# A nanobody meets an Rrf2 regulator

Near the end of a helix in the Rrf2 family transcriptional regulator from Candidatus Gottesmanbacteria sits an asparagine, whose side-chain amide can both give and accept hydrogen bonds. Around it lie serines, leucines and glutamates, a mix of polar, greasy and acidic surface.

The target sequence: MQPFMKISKREDFAIIFMSHLARQKSKEFLSLTKIAKSTGLSSFFLKHIALELKNKGLIESREGVIGGYRLKKSPGEISAAEILSAVSKEIVKTACYDGDCRLTSTKCICHSFWGRFNLKLASILNQVSLAEIAKI

The starting binder, a 114-residue nanobody: QVQLVESGGGLVQAEGSLRLSCLVSGDVFGSASMGWYRQAPGKQREFVARIFTGGSITYADSVRGRFTISKDNSKKTLYLQMGSLQPEDTAVYYCRLIVWRPYWGQGTQVTVSS

Structure prediction before any mutation:
Amino acid sequence: MQPFMKISKREDFAIIFMSHLARQKSKEFLSLTKIAKSTGLSSFFLKHIALELKNKGLIESREGVIGGYRLKKSPGEISAAEILSAVSKEIVKTACYDGDCRLTSTKCICHSFWGRFNLKLASILNQVSLAEIAKI
Amino acid sequence: QVQLVESGGGLVQAEGSLRLSCLVSGDVFGSASMGWYRQAPGKQREFVARIFTGGSITYADSVRGRFTISKDNSKKTLYLQMGSLQPEDTAVYYCRLIVWRPYWGQGTQVTVSS
Repeated sequence: MQPFMKISKREDFAIIFMSHLARQKSKEFLSLTKIAKSTGLSSFFLKHIALELKNKGLIESREGVIGGYRLKKSPGEISAAEILSAVSKEIVKTACYDGDCRLTSTKCICHSFWGRFNLKLASILNQVSLAEIAKI
Repeated sequence: QVQLVESGGGLVQAEGSLRLSCLVSGDVFGSASMGWYRQAPGKQREFVARIFTGGSITYADSVRGRFTISKDNSKKTLYLQMGSLQPEDTAVYYCRLIVWRPYWGQGTQVTVSS
């Protein structure tokens, strides 16, 4: 049975990864191997997720024996929307999203409904900080 | 087409007060976390304050207790009330709004004389 809305591994892993970093009590860098072991997540996927999070300025990395990843911003400063948008281009994409309307052959007349739906989802995702997600 | 227009900057004496405003165009105001950043000459842009859609607020340590962020949903306006201003608060202040991606205003200059 499939849910109405499905969260991918990318969104799920991004939240888990960021929450794990937020729960660290020091500013030390945490190795990818240790993160993978603690979370049970694939190191391959975590490396891809980490790159996207780093590219959006949410985490920073350091090479070497004591290297790894840590948050670049405080957990209270980061919203769920910021984390998810780092790994996903869209909140919701529909069949008519590509522009042409099946009813009018031009601008989608359902646009205002789906646009409003996406704004309400963004509102929910912008209510919650990483500190709240990680319960710190 | 989201536009952010800051206003309220200017020259003020130390220990003075100033209120910055950021008017948000478009129907995204209720869906965004919003905040203020500042950039002093020769320095990197730094976080000042953020307000989430649920009303939670976070301040930078350097401004906690002196600055107050707020918003007026009916006017689609974000505010920063700045009190006890010091010369080191001199900077260009930027409004930032995030729905899914960030939007930035053009900035407004705040100059605090000693």

Numbering runs sequentially along each chain, not by an antibody scheme, and that asparagine is the target's N126. Every structure and binding outcome here is computed rather than measured. Each candidate adds mutations to the parent, the best binder so far.

## The CDR1 and CDR3 loops

The predicted binding call for S31A+I98H is a gain. The starting nanobody has no reliable placement on the target, but this candidate settles into one. In CDR1, A31 rests against target L119 and S123. In CDR3, H98 lies against target A81 and E82. Both hydrogen-bond through their backbones to target N126.

A methyl beside a leucine and a ring along a helix are both plausible fits, though neither mutation can claim the credit alone. The pair carries forward.

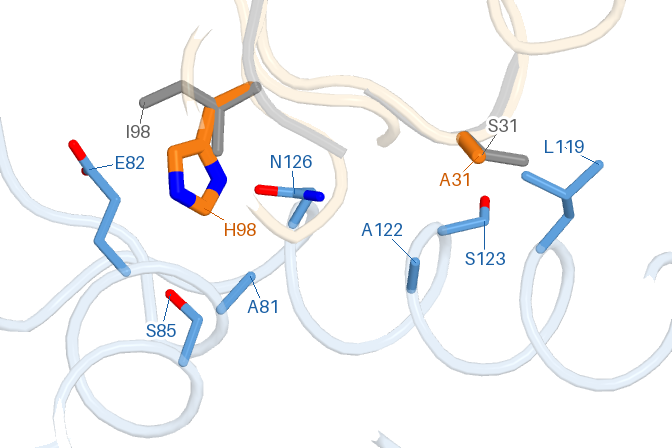
S31A+I98H near target A81, E82, L119, S123 and N126, with old side chains in gray, new ones in orange and target residues in blue. Each close-up shows one of several predicted models, with close polar atoms joined by dashes; a bond that most other predictions lack is treated as absent in the text.

## CDR2 and its CDR1 neighbors

Swapping in T53S is expected to leave the nanobody a weaker binder. In CDR2, T53 hydrogen-bonds to the backbone of target S123 and Q127 and packs against S123 and N126. Serine keeps those bonds and adds one to the backbone of target N126, but loses the S123 packing. In this parent, threonine's methyl may be worth more than the extra bond.

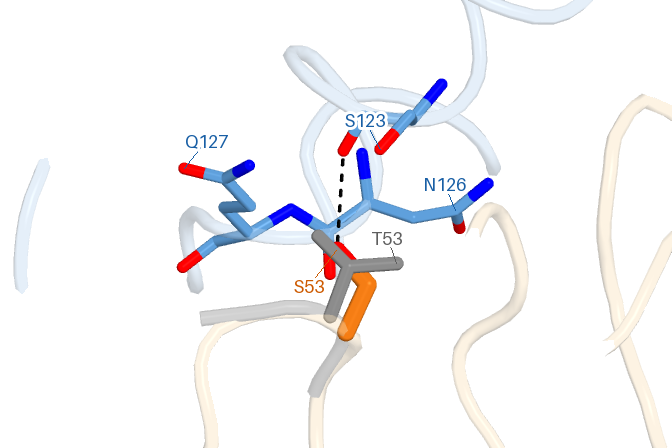
T53S beside target S123, N126 and Q127.

The candidate with A32E+F52W is predicted to fall far short of the parent. It has no dependable pose. In the parent, A32 only grazes target N126, while F52 nestles among target I78, S79 and N126 through S129. Tryptophan may be too big for that spot, or glutamate may bring unwelcome bulk and charge to CDR1.

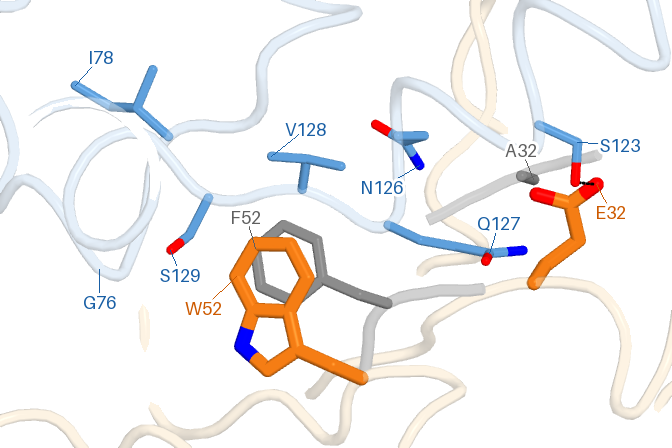
A32E+F52W with target I78, N126, Q127, V128 and S129.

With T58V, the nanobody is expected to bind about as avidly as the parent. T58, in CDR2, packs against target G76 and hydrogen-bonds to its backbone. Valine has a similar shape but no hydroxyl, so it keeps only the packing. The binder's F52 also loses touch with target V128. These losses appear to cost little, but with no gain, T58 stays.

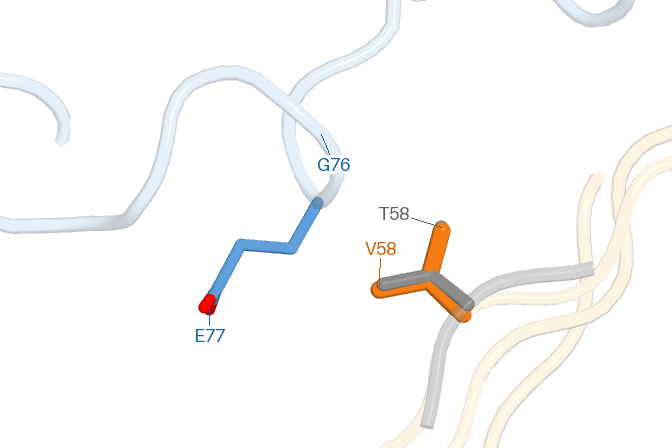
T58V next to target G76 and E77.

The V28W+S56Y change seems to hurt modelled binding badly. In the parent, V28 in CDR1 just brushes target L119, and S56 in CDR2 does the same at target Q127. With large aromatics at both positions, no convincing complex emerges. Crowding is possible, but such faint contacts don't explain the result.

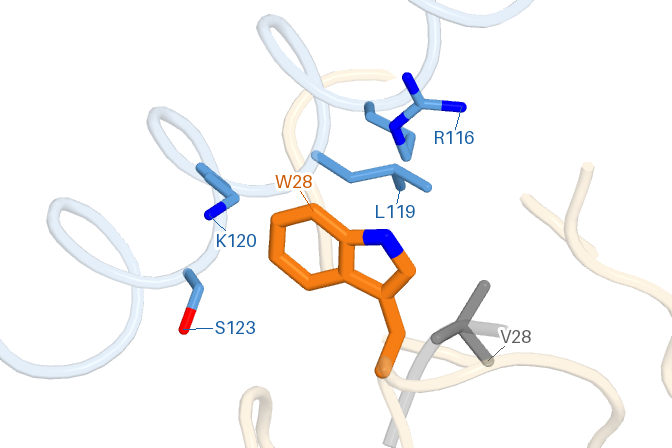
V28W near target R116, L119, K120 and S123.

With A32P+T58L, predicted binding goes down sharply. Again the nanobody's placement becomes uncertain. A32 hardly meets target N126, but proline there restricts the backbone and could reshape CDR1. Leucine is bulkier than T58 and cannot make its hydrogen bond to target G76. Either mutation could be responsible.

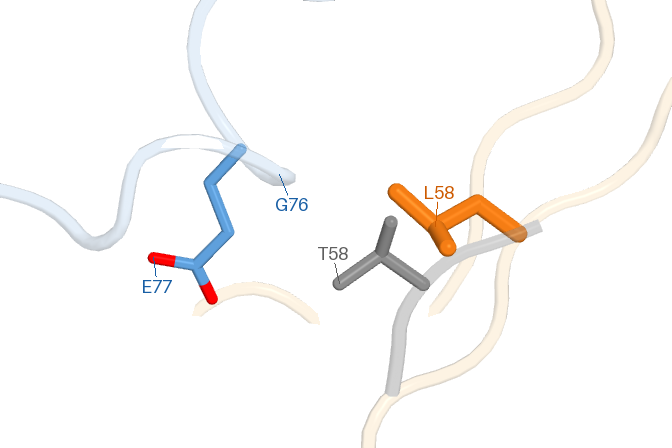
T58L beside target G76 and E77.

For A32S, the computed call is a loss. Serine skims target N126 just as alanine does, so the contacts offer no explanation. Perhaps alanine's small nonpolar side chain better supports the loop itself.

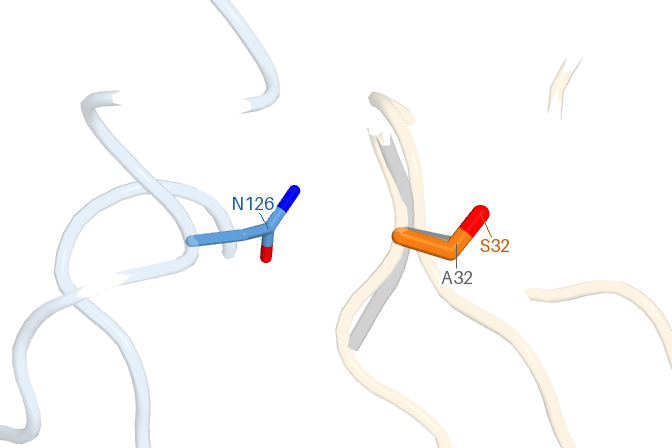
A32S next to target N126.

Swapping in R50K+T53S+I57T, all in CDR2, is predicted to make a stronger binder. K50 does the same jobs as arginine, forming a salt bridge with target E82 and a hydrogen bond to the backbone of target E77. S53 again trades packing against target S123 for another bond to the N126 backbone. Binder position 57 makes no lasting contact before or after, and nearby T58 loses its bond to target G76.

The contacts don't account for the gain. Since T53S alone is unfavorable, its companions probably offset its cost or change its setting. All three mutations join the parent.

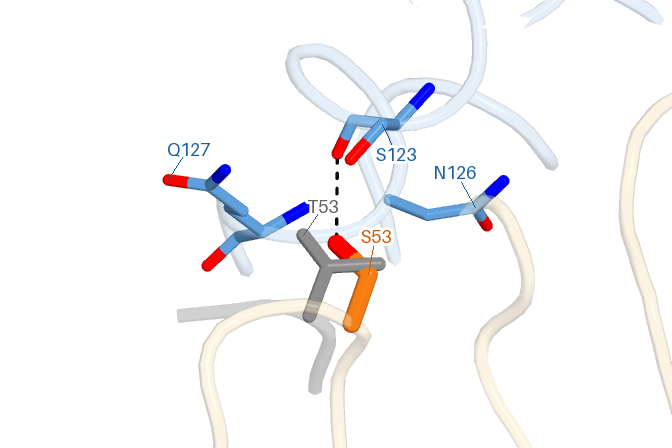
T53S, one of this candidate's three mutations, with target S123, N126 and Q127.

On this parent, the candidate with T58V is predicted to outbind its predecessor. T58 now only skims target G76 and E77. Valine packs against G76, and the binder's F52 picks up contact with target I78.

The same mutation is neutral in the earlier background, where threonine still has a hydrogen bond to give up. With that bond already gone, replacing the hydroxyl with a methyl plausibly adds packing at little cost. V58 is kept.

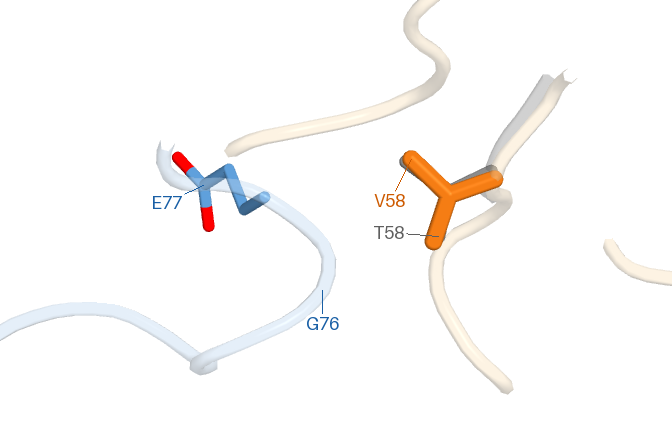
T58V in the updated parent, beside target G76 and E77.

## Around the target's N126

The binder with A31S+H98I, which restores two starting residues, is expected to bind far less avidly than the parent. S31 retains alanine's contacts and even adds a hydrogen bond to the backbone of target L119. I98 still meets target E82 and N126, but loses histidine's packing against A81 and the bond it makes to S85 in this parent. The binder's W100 also loses target A81, while gaining a backbone bond to S85.

Poorer packing around target A81 is a reasonable suspect, although the two mutations are not tested separately.

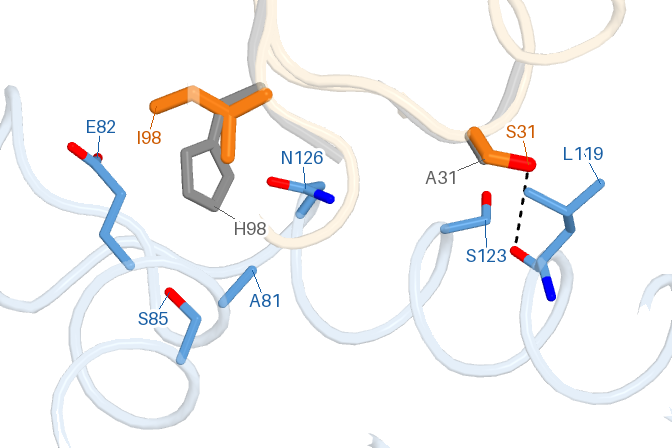
A31S+H98I among target A81, E82, S85, L119, S123 and N126.

The S33R+G54R change appears to do heavy damage to predicted binding. In the parent, S33 in CDR1 both packs against and hydrogen-bonds to target N126, while G54 in CDR2 lies at the edge of target Q127. With two long, charged arginines, the nanobody finds no trustworthy pose. There may be too little room beside the asparagine, or CDR2 may need glycine's flexibility.

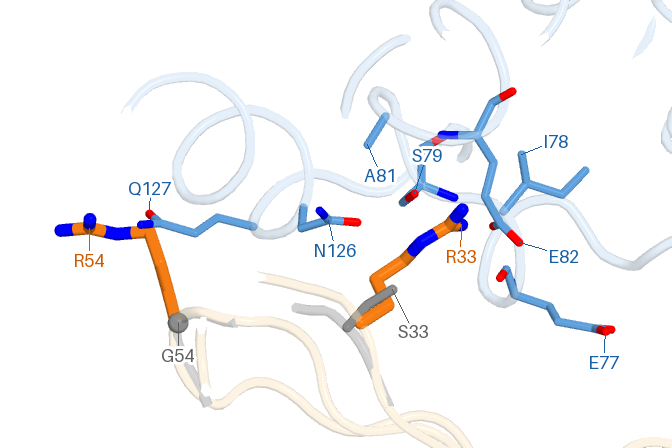
S33R+G54R laid onto the parent's pose, near target E77, S79, E82, N126 and Q127.

With V28M+G54H, computed binding drops steeply. M28 touches target L119 as lightly as valine does. H54 gains packing against target Q127, but the binder's S53 loses its bond to that residue's backbone, and H98 loses its backbone bond to target N126. The new contact may come at the price of the surrounding hydrogen bonds, though M28 could also play a part.

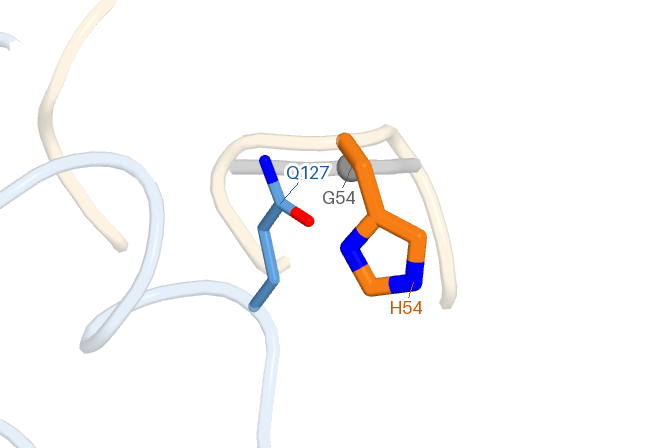
G54H beside target Q127.

## The aromatic contacts and the acidic patch

The modelled call for F52I is a large loss. Phenylalanine spans two stretches of the target, I78 and S79 on one side and N126 through S129 on the other. With isoleucine, no reliable pose remains. This single mutation suggests that hydrophobicity is not enough, and that the site needs the reach and flat shape of the phenyl ring.

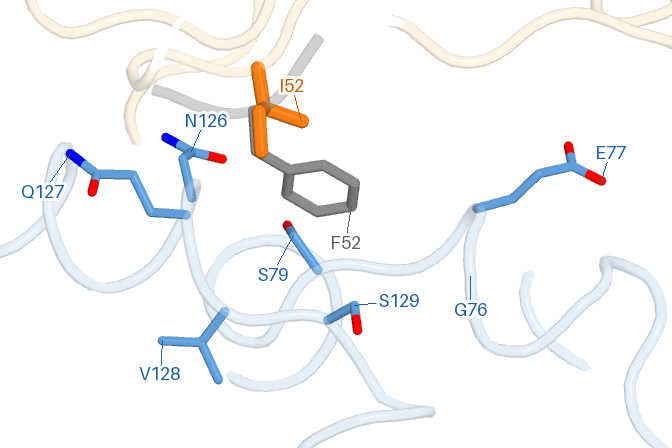
F52I with target S79, N126, Q127, V128 and S129.

Swapping in R96M+H98F is expected to strengthen binding. In CDR3, R96 forms a salt bridge with target E82 but also sits near the positive charge of target K73. Methionine gives up both the attraction and the repulsion, making no steady contact. F98 keeps histidine's packing against target A81 and E82 and the backbone bond to N126, without the bond to S85.

Relief of charge repulsion, a greasier ring, or both could explain the gain. The two mutations carry forward.

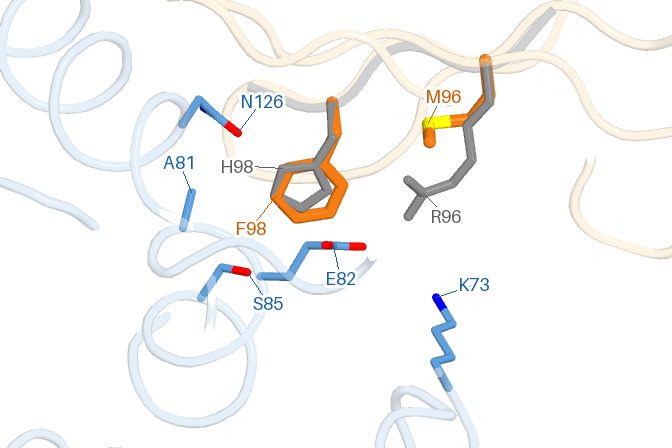
R96M+H98F near target K73, A81, E82, S85 and N126.

The candidate with G30D+F52I+V58F is predicted to underperform the parent by a wide margin. In CDR1, D30 loses glycine's faint touch on target S123. I52 holds none of phenylalanine's contacts, and the binder's A31 and S33 both lose their hydrogen bonds to target N126.

F58 reaches target E77 as well as G76, and the binder's V28 now packs against target L119, but these additions don't compensate. F52I is the likeliest cause, given its effect alone.

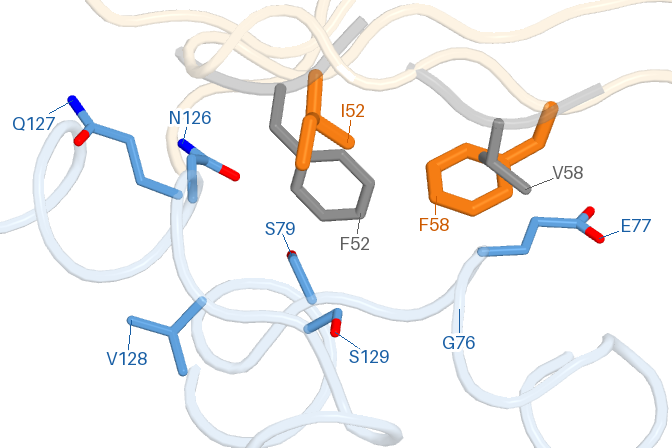
F52I+V58F with target G76, E77, S79 and N126 through S129.

## The whole interface

The best design is S31A+R50K+T53S+I57T+T58V+R96M+I98F. It is predicted to bind far better than the starting nanobody, with a confidently modelled interface.

Its sequence: QVQLVESGGGLVQAEGSLRLSCLVSGDVFGAASMGWYRQAPGKQREFVAKIFSGGSTVYADSVRGRFTISKDNSKKTLYLQMGSLQPEDTAVYYCMLFVWRPYWGQGTQVTVSS

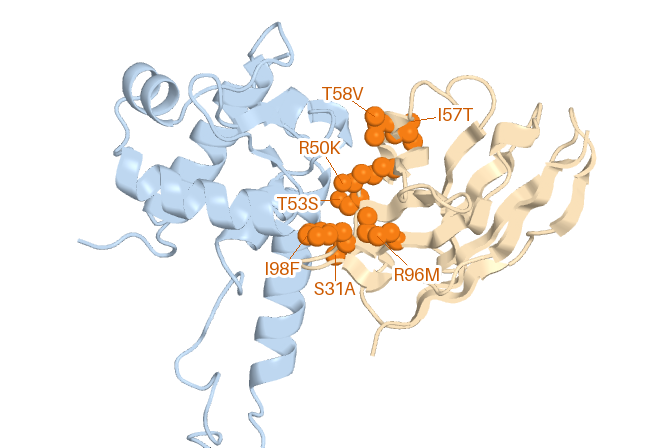
The final complex, with the target in pale blue, the binder in pale orange and side chains that differ from the start as orange spheres.

The predictions favor a binder that surrounds target N126 with hydrogen bonds. These come from the small side chains of S33 and S53 and the backbones of A31, S53, F98 and V99.

Aromatics supply much of the packing. Phenylalanine at binder position 52 is the clearest preference, and a ring at 98 appears to suit target A81 and E82. The binder's W100, never mutated here, covers target A81, L84, S85, E90, I91 and L125 and bonds to the backbone of S88 and K89. On the acidic side, a positive residue at binder position 50 pairs with target E82, and framework F47 rests on target E77. Valine at binder position 58 suits target G76 once threonine's hydrogen bond is gone, and position 96 can do without a charge.

The predictions argue against replacing the binder's F52 or A32. Candidates with larger residues at 28, 33, 54 or 56 also fare badly, though always with more than one mutation. On this target, an extra contact at the rim does not appear to repay disturbing the packing and hydrogen bonds around N126.